The starting design is a nanobody (VHH) modelled against a bacterial toxin of the BrnT family, with all three of its CDR loops resting on the target. Structures and outcomes here are computed, not measured: the effect of each change is inferred from how a structure prediction rates the interface.

Target sequence: MITYEWDRRKETSNIRKHGISFHEASTVFLDIFSMTFFDPDHSDVEDRFITLGNTTTGLLLFVAHTDRGDSNRIISAREATRNERNAYEKNRQKR

Starting nanobody: EVQLVESGGGLVQPGGSLRLSCAASGFRSGFAPLGWFRQAPGQEREFVAAILSRTGATDYSDSAEGRFTISRDNAKNTVYLQMNSLKPEDTGVYFCARQVMYRNLESDYVWGQGTQVTVSS

Predicted structure:
Amino acid sequence: MITYEWDRRKETSNIRKHGISFHEASTVFLDIFSMTFFDPDHSDVEDRFITLGNTTTGLLLFVAHTDRGDSNRIISAREATRNERNAYEKNRQKR
Amino acid sequence: EVQLVESGGGLVQPGGSLRLSCAASGFRSGFAPLGWFRQAPGQEREFVAAILSRTGATDYSDSAEGRFTISRDNAKNTVYLQMNSLKPEDTGVYFCARQVMYRNLESDYVWGQGTQVTVSS
């Protein structure tokens, strides 16, 4: 079972800036329709990823995170843009 | 180099079982779903089952539900499809597939070569 971690200051800033807690953001990783891509521009020390997925409350998020082996570190989270939502829905319909 | 390699196909009688394996290599993350699709001659490729290896979340097609079980072995980067109670209509080439999303929001599937499953009386 994977666990999640984050910097509390980063979460506080994220809530103020985007209205999204990292607790809610972590639920996107249960979305079987989620999509993840590697972000090479931010991957100099460790691999950074973006996951586009729905939370358990149905909010589609764009979540930046890193894989720490036994844990997944959340860096930032925001609501998906219109283009990101369109990509998510297109991918879901391909099944 | 990213690769998906299927194995475990074969000939089986109706009511029989097979276990398919999909070994994944070269991927940076297990957060994207890995799944199985199948294709009968003259038919479109259809979804069978998918799993998120890091969390264990699964999804099944209506035809697979109750008969097929998808599972994972993260130490081996391998996903399995246990197929029970096989029927002639399950005959086809089974493909392992993983979706890759790019920064420009384009997505594509990385496909394995396929493994033949034949169910005949």

Numbering runs sequentially along each chain and follows no antibody scheme. CDR1 lies across the target's strands, with binder R28 and S29 against target F49, and binder F31 among target I2, F29, T36, H65, D67 and N72. Binder P33, L52 and D59 gather around target I32, a loop residue. CDR2 also supplies salt bridges, from R54 to target D67 and from D59 to target R95. In CDR3, M101 covers target M35 and F37, while L105 meets target E84 and A87 on a helix. Each trial alters the incumbent, the best design so far, and is compared with it.

Trial 1 makes the CDR1 change R28K, and the ranking is about the same. The arginine lies against target F38 and F49 and forms a salt bridge with target D47, whereas the lysine only grazes F49. Those arginine contacts therefore seem to contribute little. The starting design remains the incumbent.

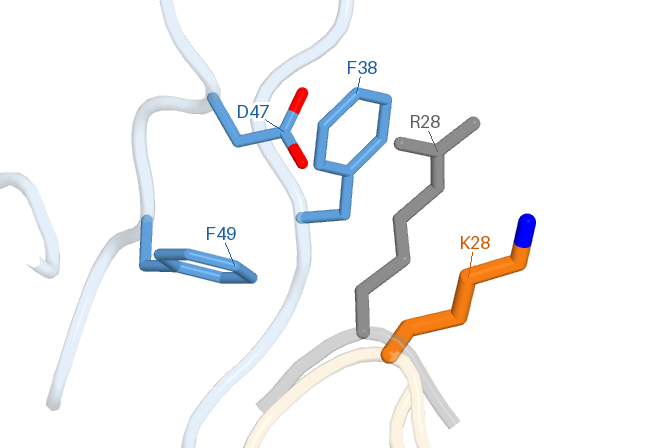
R28K, with the old side chain in gray, the new one in orange, and target F38, D47 and F49 in blue. Here and below, any dashes link polar atoms that lie close in one sampled model; the text counts only contacts that most of the models share.

In trial 2, F31T ranks far lower. The phenylalanine reaches from CDR1 into the patch around target F29, T36 and H65, and with threonine the nanobody can no longer be placed reliably. A small polar side chain probably cannot fill the space that the ring occupies.

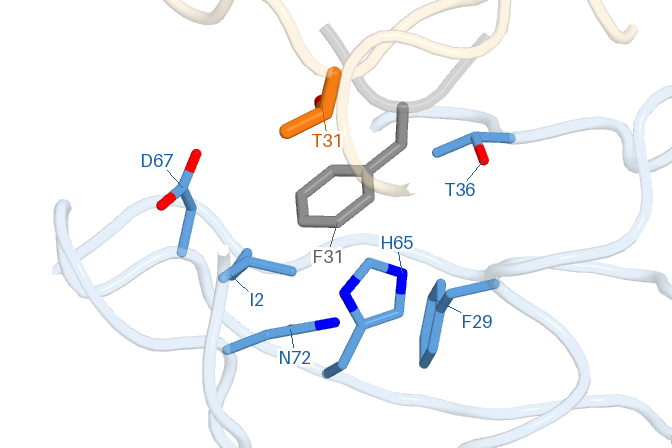
F31T laid onto the earlier design's pose, among target I2, F29, T36, H65, D67 and N72.

Trial 3 introduces P33R, and predicted binding is stronger. The CDR1 proline touches target I32, while the arginine lies against target F33. Binder S29 and the backbone of binder G30 gain hydrogen bonds to target D67, and binder R54 settles against target G69. The benefit may come from arginine's reach, from releasing proline's constraint on the backbone, or both. P33R is carried forward.

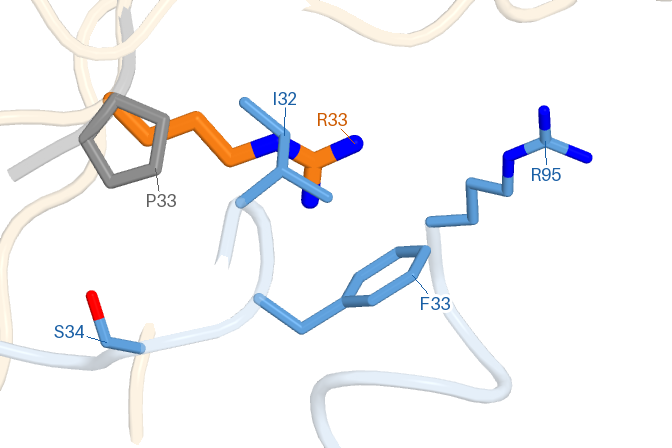
P33R beside target I32, F33, S34 and R95.

With R54N, trial 4 ranks lower. In the incumbent this CDR2 arginine contacts target I2 and G69 and pairs with the carboxylate of target D67. Asparagine, shorter and neutral, only brushes target I2 and F29, and the CDR1 hydrogen bonds to D67 disappear too. The position appears to benefit from length and positive charge.

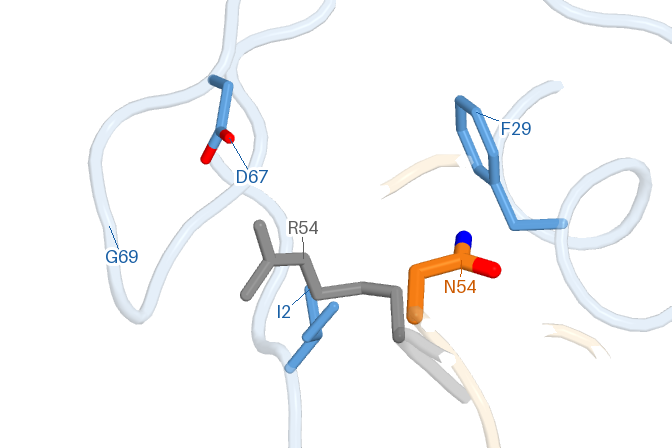
R54N with target I2, F29, D67 and G69.

Trial 5, R33Y, makes predicted binding much weaker. Arginine rests on target F33, but the tyrosine variant has no dependable placement. An aromatic neighbor does not guarantee ring stacking, and a rigid ring may be unable to follow the path of a flexible arginine.

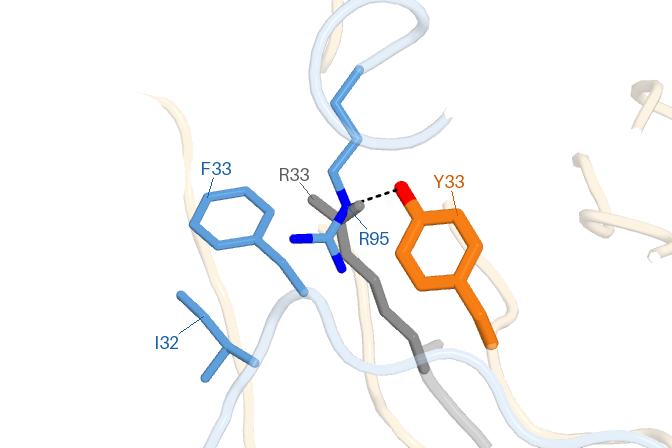
R33Y near target I32, F33 and R95.

The change in trial 6 is A50M, in CDR2, and it ranks lower. Both alanine and methionine make only glancing contact with target I32. Meanwhile binder R28, S29 and F31 lose contacts with target F49, D67 and I2, respectively. The extra hydrophobic bulk seems to shift the binder without finding a partner of its own.

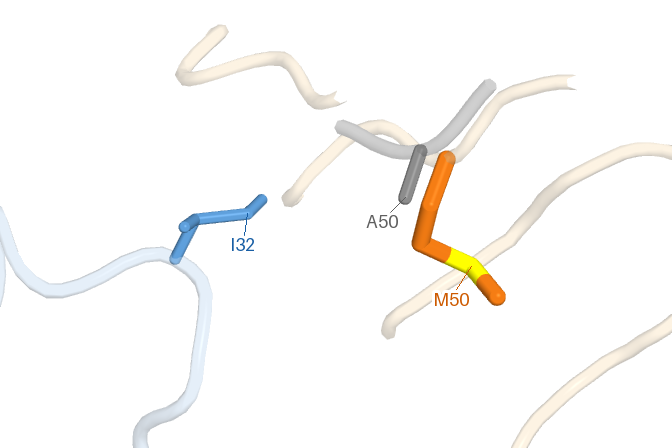
A50M next to target I32.

Trial 7 tests S29I, which ranks far lower. Serine sits against target F49 and hydrogen bonds to target D67, whereas isoleucine finds no consistent contact. Its CDR1 neighbors suffer too: R28 leaves target F38 and F49, and G30 loses its backbone bond to D67. A bulky, branched residue probably disturbs how this loop lies.

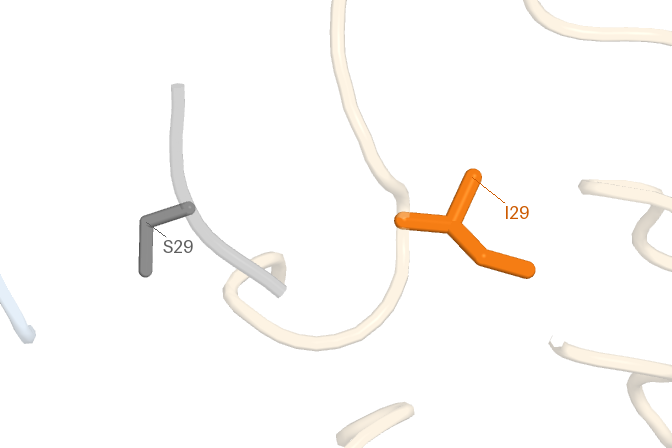
S29I with the old binder laid onto the new pose and no target residue close enough to draw.

Trial 8 combines F31N+T55K, and predicted binding is far weaker. Asparagine replaces the ring's broad packing with hydrogen bonds to target T36 and the backbone of target F29. In CDR2, lysine gives up threonine's bond to that same backbone and lies along target Y4, F29 and L30. Losing the ring is a plausible cause, given F31T, but the two changes are not separated here.

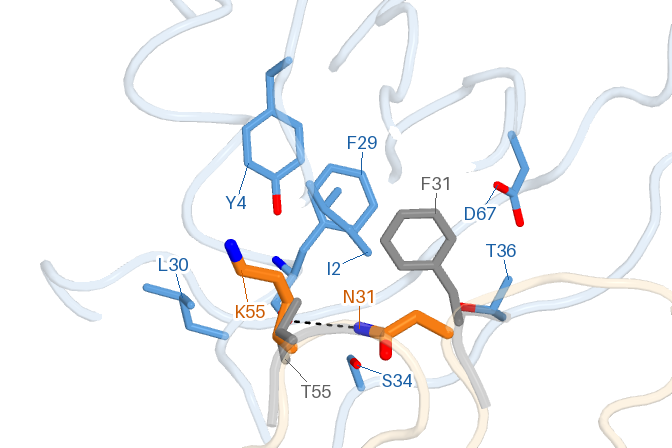
F31N+T55K with target residues including Y4, F29, L30 and T36.

Trial 9 pairs A50E+L52I in CDR2 and ranks higher. Where alanine merely skims target I32, glutamate forms a salt bridge with target R95, and isoleucine keeps leucine's contact with I32. Binder D59 and R54 add packing against target R95 and D67, respectively, although CDR1 loses its hydrogen bonds to D67 and its contact with target I2. The new charge pair is an attractive explanation, but neither change is tested alone. Both join P33R in the incumbent.

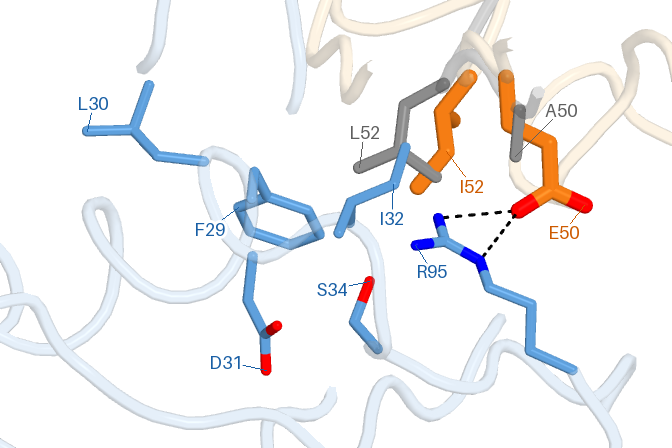
A50E+L52I with target F29, L30, D31, I32, S34 and R95.

R33I+I52F, in trial 10, ranks far lower. In the incumbent, binder R33 and I52 both lean on target I32, and the variant yields no trustworthy arrangement of the complex. Lost reach at position 33 or crowding by a ring at position 52 could each be responsible.

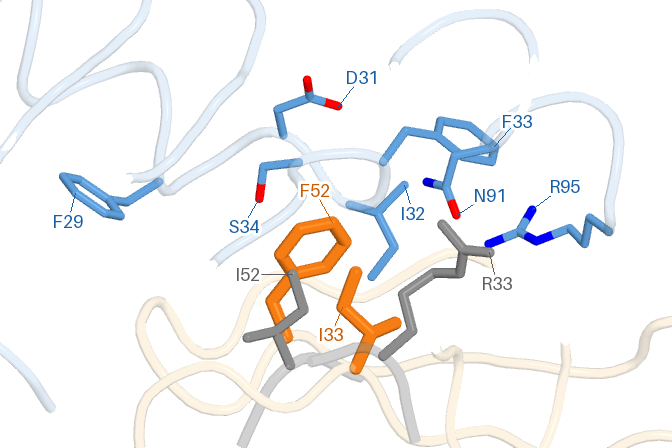
R33I+I52F laid onto the earlier design's pose, near target residues including I32, F33 and R95.

In trial 11, A57F leaves predicted binding much weaker. This CDR2 alanine touches target L30 and I32, and phenylalanine retains only I32. Binder T55 loses its hold on target F29, while gains elsewhere, including a salt bridge from binder R103 to target D41, do not compensate. The ring is probably too large for this spot.

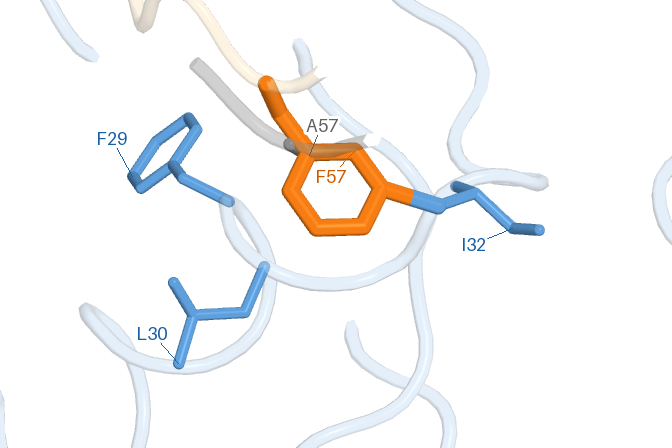
A57F beside target F29, L30 and I32.

Trial 12 makes A57V at the same position, and predicted binding is stronger. Valine keeps alanine's contacts with target L30 and I32, and binder F31 regains target I2 and N72. Binder T55 moves from target F29 to I2, giving up its hydrogen bond, so the loss of that bond alone is unlikely to explain A57F. A modest increase in hydrophobic size seems to suit these aliphatic neighbors. A57V enters the incumbent.

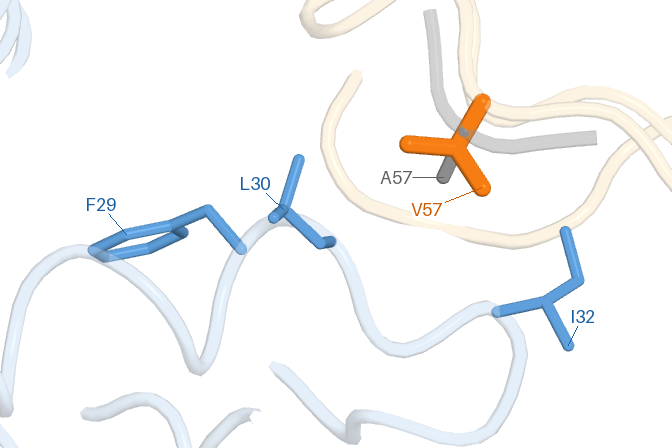
A57V beside target F29, L30 and I32.

Trial 13, T55D, ranks far lower. Threonine rests against target I2, whereas aspartate hardly reaches target I2 or F29. Binder F31 loses both of those residues as well, although binder R33 gains hydrogen bonds to the target backbone. A carboxylate is costly to strip of water and probably fits poorly beside this nonpolar patch.

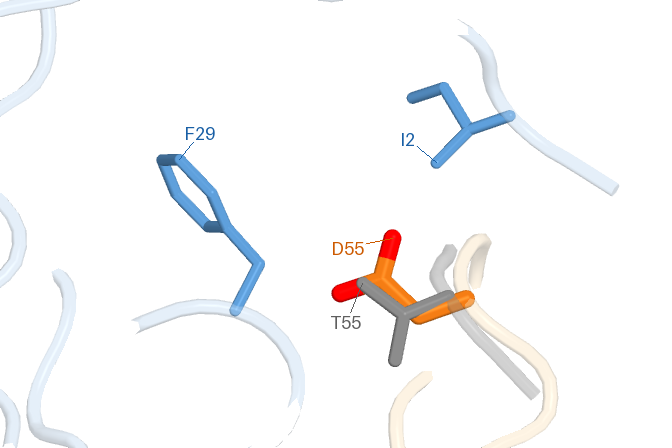
T55D with target I2 and F29.

Trial 14 brings together R28N+S29I, and predicted binding is far weaker. The original CDR1 pair covers target F38 and F49, while the variant's position on the target is uncertain. S29I was already very damaging alone in an earlier incumbent, so this result says little about asparagine at position 28.

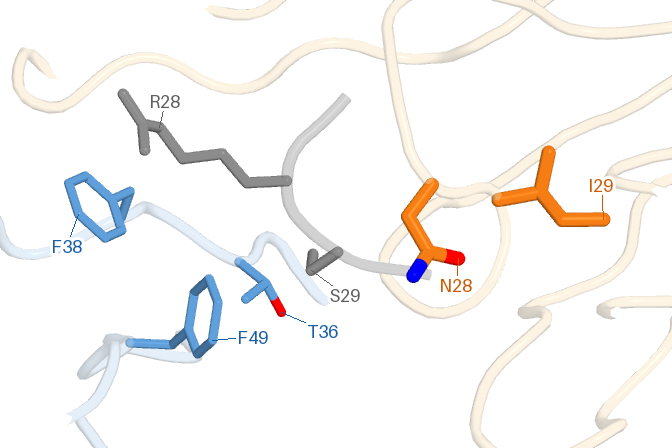
R28N+S29I laid onto the earlier design's pose, by target T36, F38 and F49.

With T55I, trial 15 ranks much lower. Isoleucine contacts target F29 in place of threonine's partner, target I2. Binder F31 loses F29 and picks up target F49, which binder S29 loses. The larger side chain may be displacing the ring, a reminder that a new hydrophobic contact can come at the expense of an existing one.

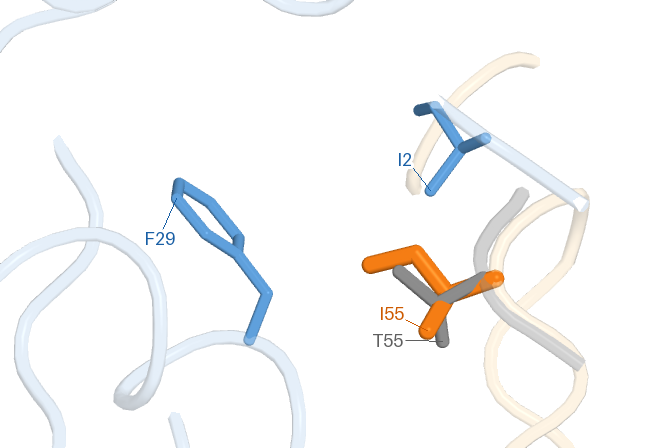
T55I with target I2 and F29.

Trial 16 restores the starting residue through R33P and ranks far lower. Arginine presses against target I32, while proline only skims target I32 and S34, and binder T55 loses target I2. Arginine is thus preferred even though it lies near the like charge of target R95, perhaps because its packing outweighs the repulsion.

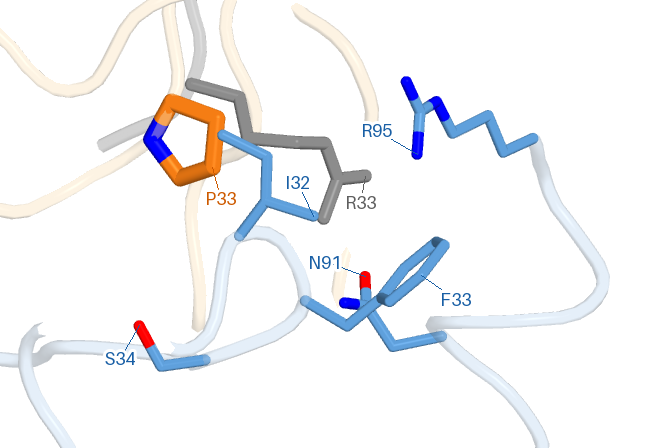
R33P among target I32, F33, S34, N91 and R95.

For R28I+T55L, in trial 17, predicted binding is weaker. Isoleucine gives up arginine's contacts with target F38 and F49 and makes no lasting replacement. At position 55 the contact moves from target I2 to F29, and binder F31 loses both, while binder Y109 gains target K94. The resemblance to T55I suggests crowding, though either change could contribute.

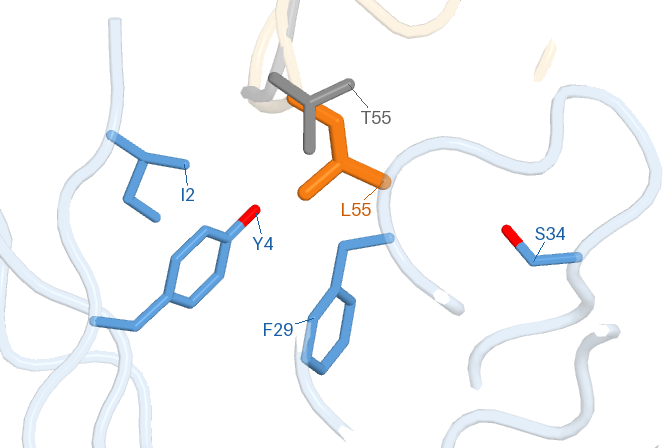
T55L near target I2, Y4, F29 and S34.

Trial 18 applies I52Y+D59G, which ranks far lower. Both original CDR2 residues touch target I32, and the aspartate also pairs with target R95. The variant cannot be positioned with confidence. Tyrosine may be too bulky, and glycine removes a charge while loosening the backbone, but their effects cannot be told apart.

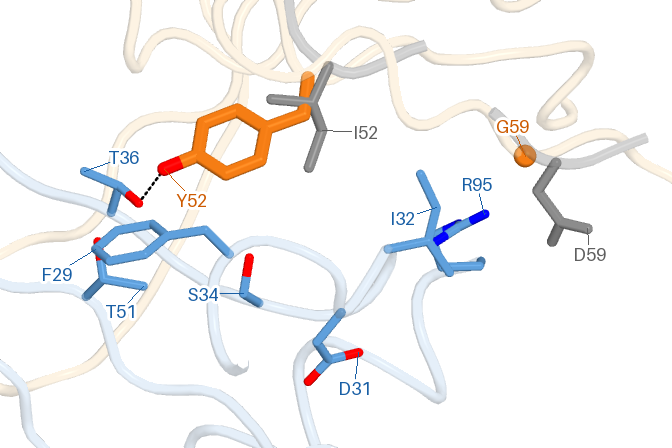
I52Y+D59G laid onto the earlier design's pose, with target residues including F29, I32 and R95.

In trial 19, the CDR3 change Y102V leaves predicted binding essentially unchanged. Tyrosine only grazes target F37, and valine has no persistent contact, which suggests a peripheral position. The salt bridge from binder E106 to target K90 is lost without evident cost. The incumbent stays.

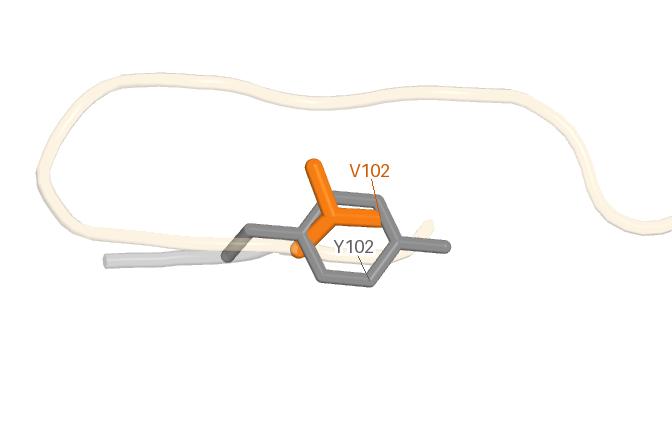
Y102V, with no target residue close enough to draw.

The best design overall is the one from trial 12, carrying P33R+A50E+L52I+A57V. It ranks far higher than the start, and its interface is predicted with confidence.

Final nanobody: EVQLVESGGGLVQPGGSLRLSCAASGFRSGFARLGWFRQAPGQEREFVAEIISRTGVTDYSDSAEGRFTISRDNAKNTVYLQMNSLKPEDTGVYFCARQVMYRNLESDYVWGQGTQVTVSS

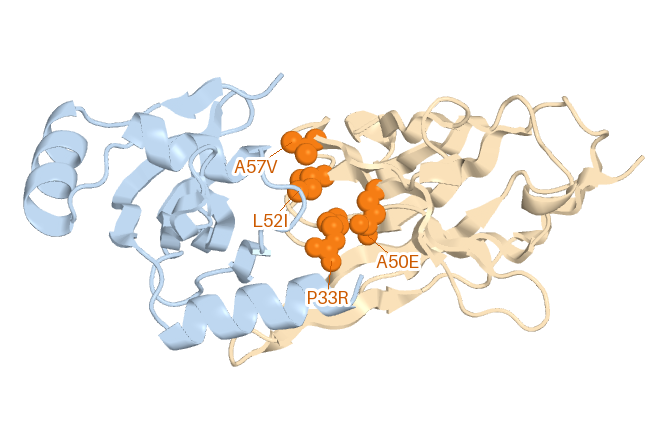
The whole final complex, with the target in pale blue, the binder in pale orange and the side chains that differ from the start as orange spheres.

Against this target, the predictions favor phenylalanine at binder position 31, seated among target F29, T36 and H65, with a small serine at binder position 29. Around target L30 and I32 they favor a binder with a long, flexible arginine at 33 and compact aliphatic residues in CDR2, isoleucine at 52 and valine at 57. Complementary charges flank this packing: binder R54 faces target D67, and binder E50 and D59 face target R95, although the evidence for E50, I52 and D59 comes only from paired changes. In CDR3, M101 and L105 cover target F37 and its surroundings, but their importance is untested.

The predictions disfavor small polar replacements for binder F31, a bulky branched residue at 29, methionine at 50 and a short neutral residue at 54. Every variant with an aromatic ring at binder position 33, 52 or 57 ranks far lower. Binder position 55 is best left as threonine, since neither a charge nor a larger hydrophobic group improves on it. Lysine at 28 and valine at 102 are tolerated without gain. Overall, the predicted preference is for side chains sized to the available space, which add contact while leaving binder F31 in its seat.